# Swap by swap: a minibinder against a Clostridiaceae transporter

The target was a transporter from Clostridiaceae, or possibly one domain of it. The site was mostly helical, mixing nonpolar residues such as I16, L35 and I126 with charged ones such as E20, E23 and K122. Loops supplied a few more, including D88 and F89.

Target sequence: MKKRFMIEQCRRLGIIHQEESEELKQEDELNSKWLIIHNDGHKELMNDFVKFLKSTDNEEKRVAKKWLKKSIKKSNDIIKKLDAKYNDFVNDEVMNQEDERIYHMNDGAICIAYTLINIIDKSKYISKLK

Starting binder, 88 residues in three helices: GYKKRIEFRKVMLKTAKKMLNDFHLYNVIEFLLIKVGQAIDSIKDDIDYVEKYLGDEEAKKILEEELKTAQDLYKELEEAKEEVLKRN

A model of the two together, with the target as the first chain:
């Protein structure tokens, strides 16, 4: 796995996610605000992943994927605690705004972490595409 | 609740469709497949819960319509992915 390739993929996705978030800010809609926070989850995880890649000389796919899988587990554990706290299926409870922010941040992190794992697995193939 | 998830997923799926139209790029399509695929799994979980524990046929019908919309977008994304792969 080439670190420069993965860092560039994070940069490209970051630009696209930022453009999406700027468009969503023009909408006066609550779920657009939550989707912006979901996109902030992408940014936070990608920033941490790039920092991790720069902190190690090991370019094995296994090492990067392990870091991403650990991050997925951490975010899933947070979401499971929130699901249990609010009993979401039965009572349709309204989550307080900070807990809802945490939920969407972590849901976004999971989404992009799986995306990056897929990009790692296909990195040689993807490097030939524009 | 599932009603709240339906409203959020509507915004997310609309935005995913727009991103596909704006950015016909392989890595964007792969990202959207993950995002829409997770939404499909979430909708299926909601349908299962509503069916088994609430018995609310009207809610189930609404969720099944949402599932169809998400699955159609997923198929569109798969076709777009194959189109990009054939160009290269």
């Amino acid at each position: 796995m080439k670190k420069r390739f993965m860092i560039e993929q994070c940069r490209r996705l970051g630009i696209i996610h930022q453009e999406e978030s700027e468009e969503l800010k023009q909408e006066d809609e609550l779920n657009s605000k939550w989707l912006i926070i979901h996109n902030d989850g992408h940014k936070e995880l990608m920033n941490d992943f790039v920092k991790f890649l720069k902190s190690t000389d090991n370019e094995e796919k296994r090492v990067a994927k392990k870091w991403l899988k650990k991050s997925i587990k951490k975010s899933n554990d947070i979401i499971k605690k929130l699901d249990a706290k609010y009993n979401d299926f039965v009572n349709d409870e309204v989550m307080n705004q900070e807990d809802e922010r945490i939920y969407h941040m972590n849901d976004g992190a999971i989404c992009i972490a799986y995306t990056l794992i897929n990009i790692i697995d296909k990195s040689k193939y993807i490097s030939k595409l524009k | 609740g599932y009603k709240k998830r339906i409203e959020f997923r509507k915004v997310m799926l609309k935005t995913a469709k727009k991103m596909l139209n704006d950015f016909h790029l392989y890595n964007v399509i792969e990202f959207l497949l993950i995002k829409v695929g997770q939404a499909i799994d979430s909708i299926k979980d909601d349908i299962d819960y509503v069916e088994k524990y609430l018995g609310d046929e009207e809610a189930k019908k609404i969720l099944e319509e949402e599932l169809k919309t998400a699955q159609d977008l997923y198929k569109e994304l798969e076709e777009a992915k194959e189109e990009v792969l054939k160009r290269n």

All structures here were modeled rather than measured, so every effect on binding is a prediction. Each step was made on, and compared with, the reference, meaning the best design up to that point. The starting binder was the first reference, and all swaps were in the binder.

## 1. Y26F/D45E

Both swaps were in helix 2, where Y26 lay against target I126 and L129, and D45 only grazed target F89. The model rated the pair about as likely to bind as the reference, and neither was kept. F26 retained the tyrosine's partners and also reached target K122, while E45 made no lasting contact. The ring seemed able to serve this patch without its hydroxyl.

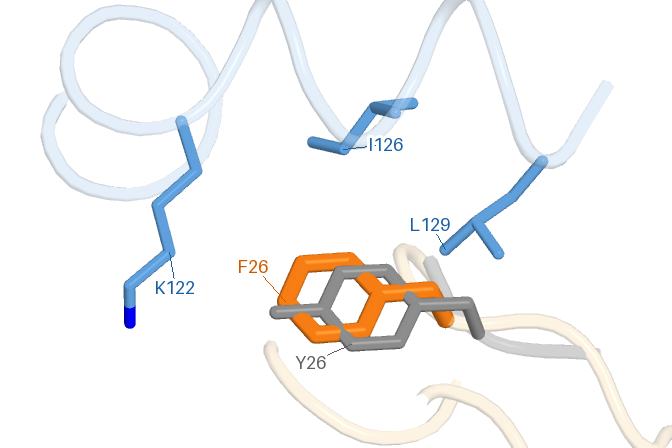
Y26F near target K122, I126 and L129, with the old side chain in gray, the new one in orange and target residues in blue. Here and below, any dashes link polar atoms that lie close in one sampled model; the text follows the consensus of the predictions, so the two can differ.

## 2. K4E

K4, early in helix 1, formed a salt bridge with target E100. Reversing its charge left the modeled likelihood of binding essentially unchanged, and the reference stood. E4 just brushed target N31 and V94, and the backbone-to-backbone hydrogen bond between binder G1 and target D88 disappeared. These links apparently contributed little, as is common for polar contacts that compete with water.

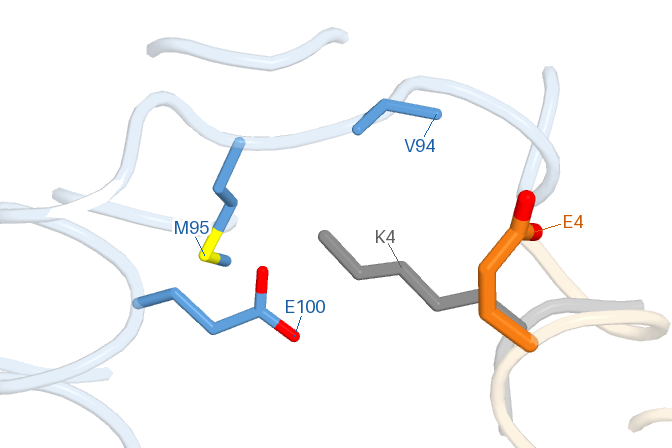
K4E with target V94, M95 and E100.

## 3. L85W

L85, in helix 3, rested on target Y125 and L129. With tryptophan there, the design was neither more nor less likely to bind, by the model, and leucine stayed. W85 touched Y125 but not L129, so the larger ring seemed to bury no additional useful surface.

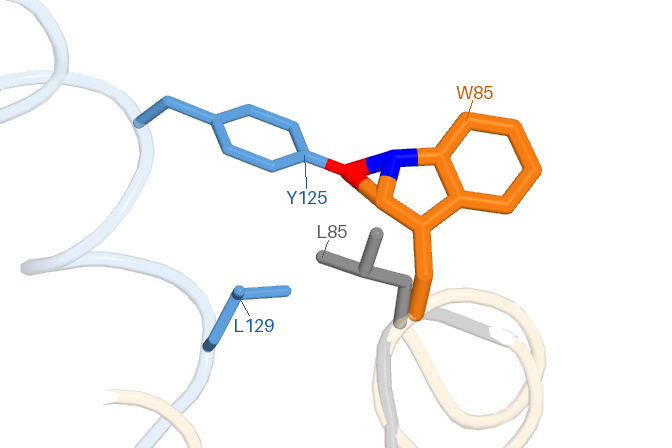
L85W beside target Y125 and L129.

## 4. F23I

F23 sat in the loop between the first two helices and leaned on target I16. The predicted chance of binding hardly moved, and the swap was not adopted. I23 still met I16, as binder M19 now did too, suggesting that this contact needed no aromatic ring.

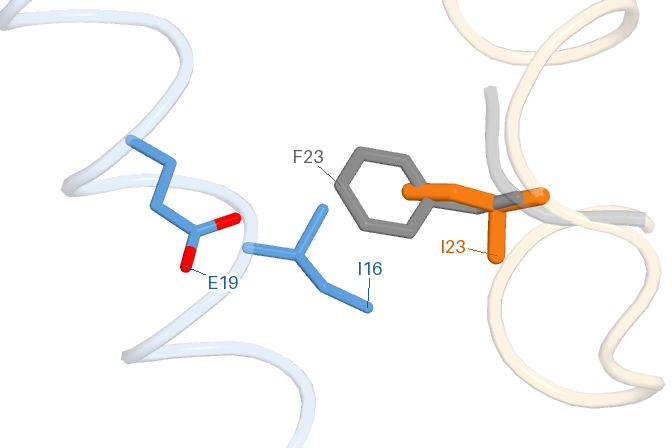
F23I next to target I16 and E19.

## 5. M19E/F31H

M19, in helix 1, lay against target E20. F31, in helix 2, nestled among target H17, H42, C111, I112 and T115. By the model, the double swap was far less likely to bind, and it was discarded. The binder could not be placed reliably, so there were no new contacts to read. A carboxylate near E20 could have been repelled, and a polar imidazole could have filled the F31 pocket poorly, but the two effects could not be separated.

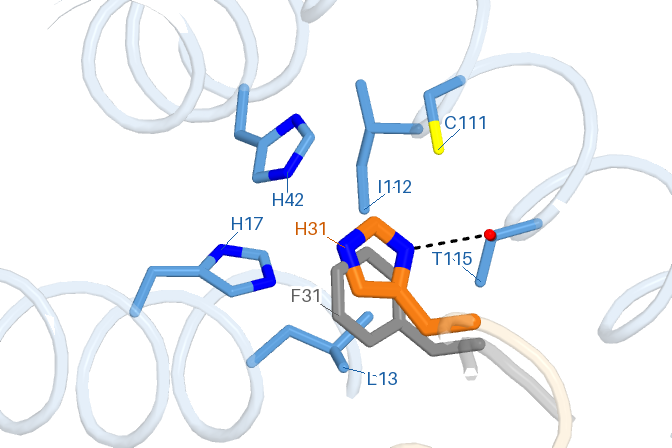
F31H among target L13, H17, H42, C111, I112 and T115.

## 6. I34H

I34, in helix 2, touched target C111 and Y114. Histidine made the design less likely to bind in the model, so isoleucine remained. H34 contacted target Y114 and T115 and hydrogen-bonded to N118, but left C111. Binder F31 also lost target T115, and binder E30 lost its salt bridge to target K122. The new hydrogen bond probably did not repay the loss of a compact, nonpolar fit.

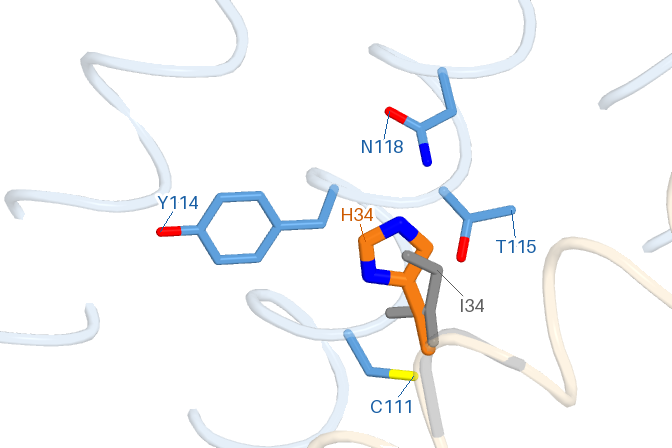
I34H with target C111, Y114, T115 and N118.

## 7. M12I/T15Q

These residues lay a turn apart in helix 1, M12 against target L35 and T15 against target E20 and L35. The model judged the pair more likely to bind, and this design became the reference. I12 kept only a faint contact with L35, whereas Q15 held both of threonine's partners, reached target L24 and hydrogen-bonded to E20. Binder V11 also gained L35, and binder M19 gained target I16. Glutamine's length and amide offered a plausible explanation, although neither swap was tested alone.

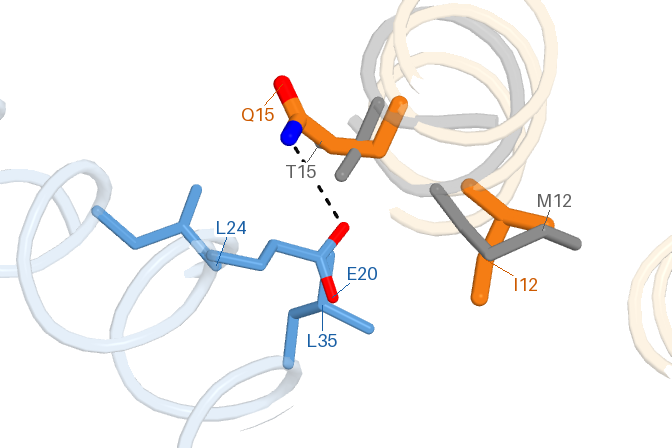
T15Q and M12I near target E20, L24 and L35.

## 8. M19H/L85W

In the new reference, M19 spanned target I16 and E20, and L85 touched target Y125. This combination came out less likely to bind, by the model, and was dropped. H19 hydrogen-bonded to E20 but no longer covered I16, while W85 stayed on Y125. Since L85W alone had been neutral on the earlier reference, M19H was the likelier cause. Together with step 5, this hinted that position 19 suited a nonpolar chain.

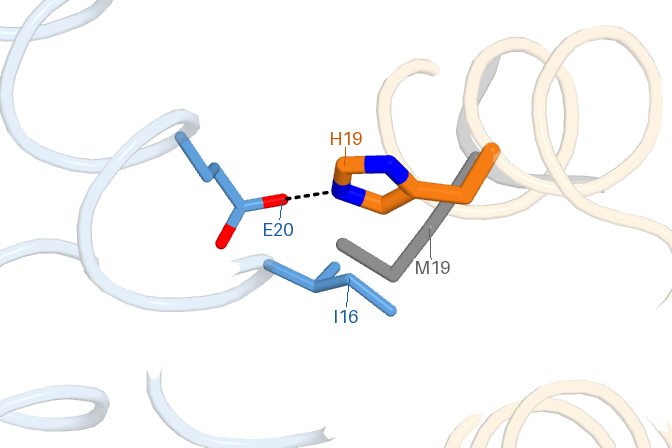
M19H beside target I16 and E20.

## 9. F23L/L85N

Loop residue F23 contacted target I16, and L85 in helix 3 contacted target Y125. The predicted likelihood of binding fell, and the reference was retained. L23 preserved the I16 contact, but N85 had no consistent partner. Given that isoleucine had been tolerated at 23, suspicion fell on the short, polar asparagine, which lost the contact that both leucine and tryptophan had made. The paired swaps left this unproven.

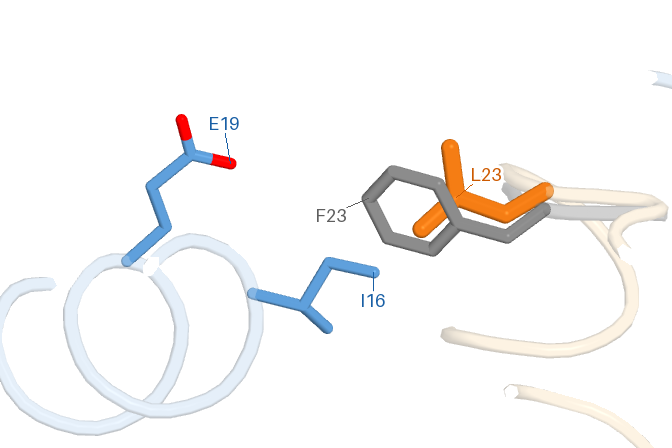
F23L next to target I16 and E19.

## 10. Y49F

Y49, in helix 2, lay against the target loop at F89 and V90. Removing its hydroxyl made no real difference to how likely the model found binding, and tyrosine stayed. F49 kept the same partners, so the ring was presumably what made the contact.

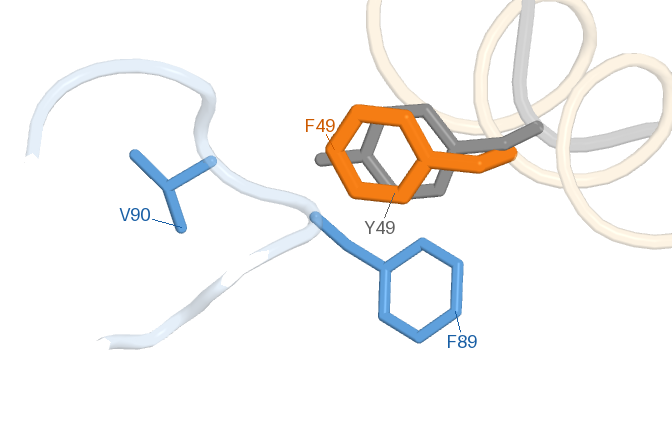
Y49F with target F89 and V90.

## 11. R5F

R5, near the start of helix 1, formed a salt bridge with target D88. The phenylalanine variant was about as likely to bind as the reference, by the model, and was not carried forward. F5 gave up the bridge and only skimmed target Y103. Like the K4 bridge, this charge pair appeared dispensable.

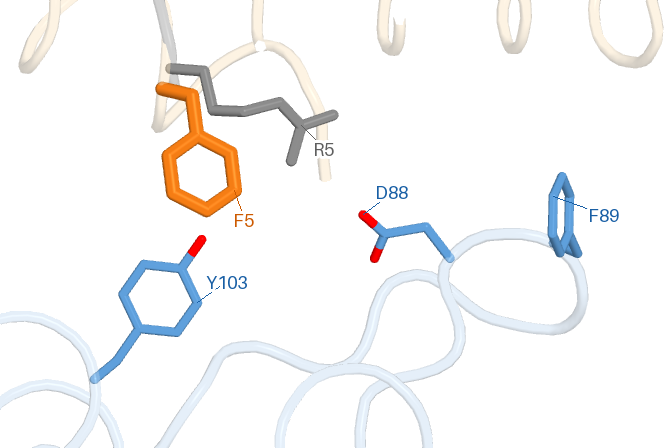
R5F near target D88, F89 and Y103.

## 12. N27F

N27, early in helix 2, hydrogen-bonded to target Q9 and touched L13. With phenylalanine in its place, the model found the design more likely to bind, and it became the reference. F27 lost the hydrogen bond but settled against target R12, L13 and I16. Binder F31 also gained L13 while losing target C111, and the salt bridge from binder E30 to target K122 returned. Covering nonpolar surface with a broad ring was probably worth more than the amide's hydrogen bond.

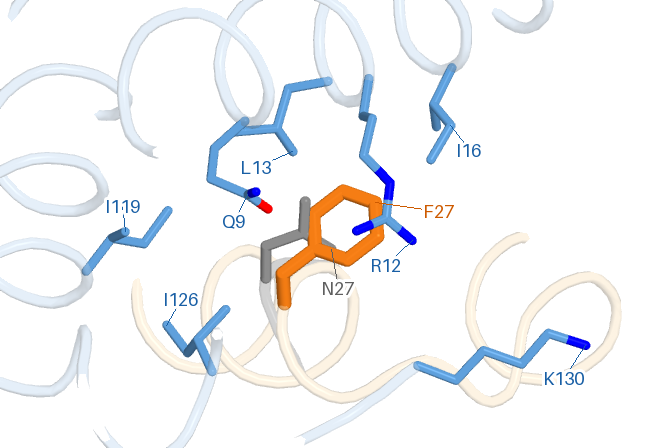
N27F amid target Q9, R12, L13, I16, I119, I126 and K130.

## 13. F23M

F23 still leaned on target I16 from its loop. Methionine left the predicted prospects of binding about level, so the reference did not change. M23 maintained the contact, as isoleucine and leucine had. The position seemed to accept nonpolar side chains of various shapes.

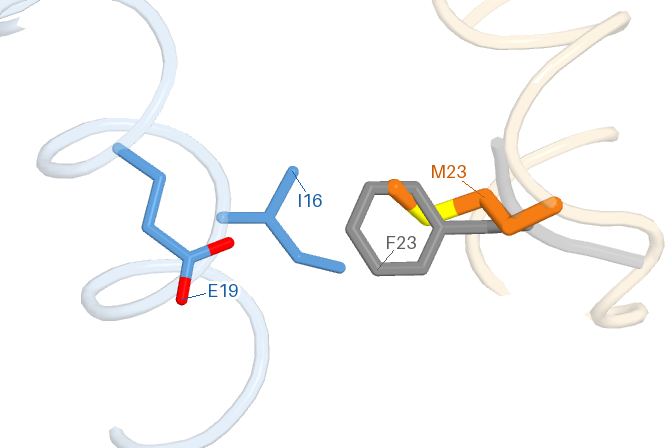
F23M beside target I16 and E19.

## 14. K18F

K18, in helix 1, formed a salt bridge with target E23. The swap produced a design less likely to bind, according to the model, and lysine was kept. F18 found no stable contact, and binder D22 now sat close to E23, placing negative charges together. The lysine may have mattered both as a partner for E23 and as a counterweight to D22.

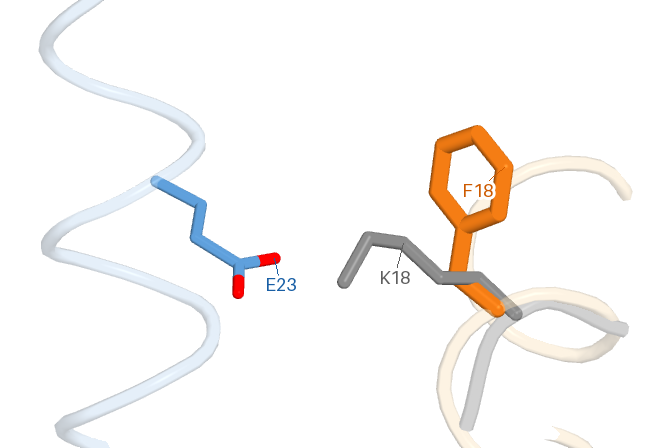
K18F with target E23.

## 15. R5D

R5 was again the starting point, paired with target D88. By the model, aspartate made binding far less likely, and the swap was rejected. D5 scarcely reached target Y103, and the binder shifted position. Binder R9 gained a salt bridge to target D107, but binder K4 lost target E100 and binder F8 lost target N31. Because phenylalanine had been tolerated here, the missing bridge alone could not explain the drop. Repulsion from the acidic surface around D88 was the more plausible cause.

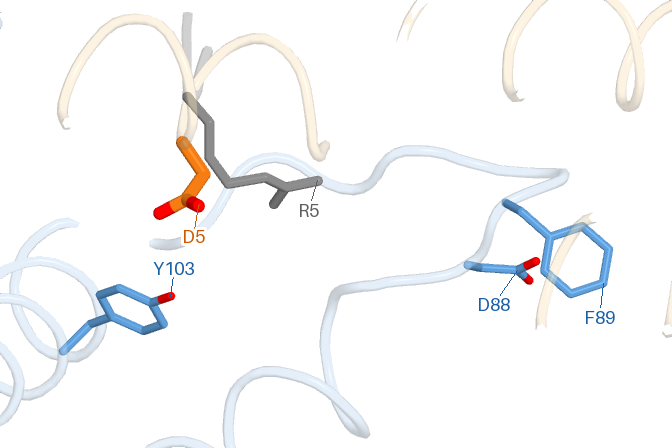
R5D near target D88, F89 and Y103.

## 16. I34K

In this reference, I34 in helix 2 touched target C111. The lysine variant was less likely to bind in the model and went no further. K34 lay along target Y114, T115 and N118 but left C111, much as histidine had. Both replacements touched more of the target yet fared worse, suggesting that a longer, polar side chain fitted this spot poorly.

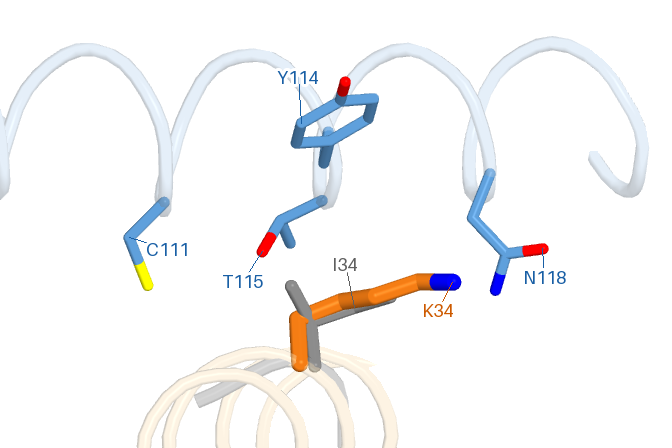
I34K with target C111, Y114, T115 and N118.

## 17. F8Y

F8, in helix 1, was surrounded by target N31, W34, L35 and H104. Adding a hydroxyl left the design roughly as likely to bind, by the model, and phenylalanine remained. Y8 met the same residues, so the pocket apparently had room for the hydroxyl but offered it no advantage.

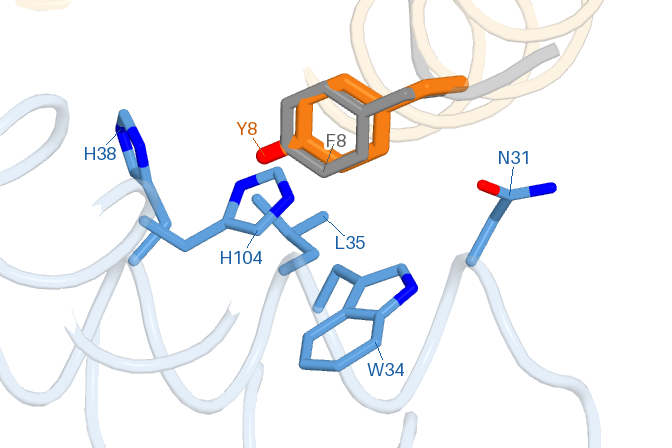
F8Y among target N31, W34, L35, H38 and H104.

## 18. V11F

V11, also in helix 1, touched target N31 and L35. The model rated the phenylalanine variant more likely to bind, making it the new reference. F11 kept those partners and extended to target L24 and S32, probably filling space that valine could not reach. The gain came despite the loss of the salt bridge from binder K4 to target E100 and the hydrogen bond from binder Q15 to target E20.

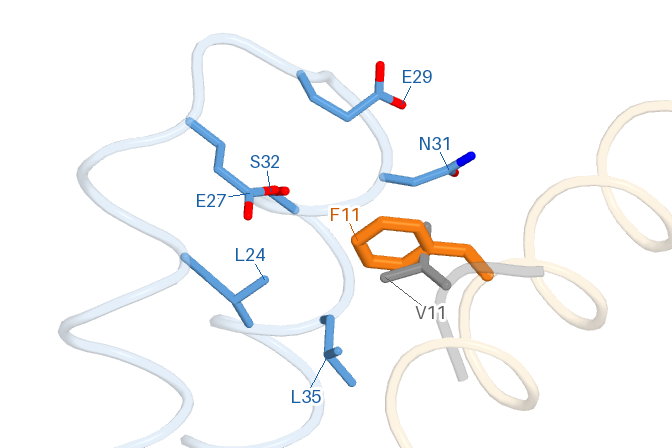
V11F near target L24, E27, E29, N31, S32 and L35.

## The best design and what the target wanted

The best design overall carried V11F/M12I/T15Q/N27F. By the model, it was far more likely to bind than the starting binder, and its interface was predicted with confidence.

Final sequence: GYKKRIEFRKFILKQAKKMLNDFHLYFVIEFLLIKVGQAIDSIKDDIDYVEKYLGDEEAKKILEEELKTAQDLYKELEEAKEEVLKRN

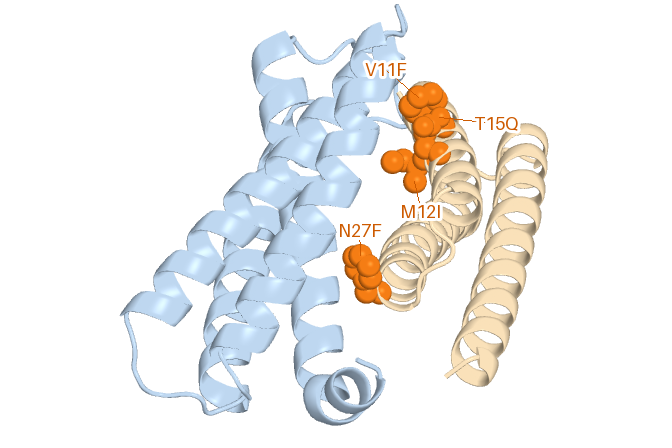
The whole final complex, with the target in pale blue, the binder in pale orange and side chains that differed from the start as orange spheres.

The predictions favored aromatic rings on two target patches. Binder F8 and F11 covered the area around target N31 and L35, while binder F27 and F31 covered target L13, I16 and the pocket by H17, H42 and I112. Single swaps supported the rings at 11 and 27, and tyrosine served equally well at 8. The case for F31 rested on its contacts and one paired swap. I12 and Q15 were favored as a pair.

Around these anchors, the model appeared to prefer nonpolar side chains at binder positions 19 and 85, though that evidence came from paired swaps, and isoleucine over histidine or lysine at 34. Position 23 accepted several nonpolar shapes, and either tyrosine or phenylalanine served at 26 and 49. Among the charges, the predictions favored keeping binder K18 opposite target E23, whereas the bridges from K4 and R5 were each expendable.

The predictions argued against an acid at binder position 5, near target D88, and against the M19E/F31H combination. They also argued against giving up nonpolar contact for a hydrogen bond, or adding a ring where it had no target surface to cover.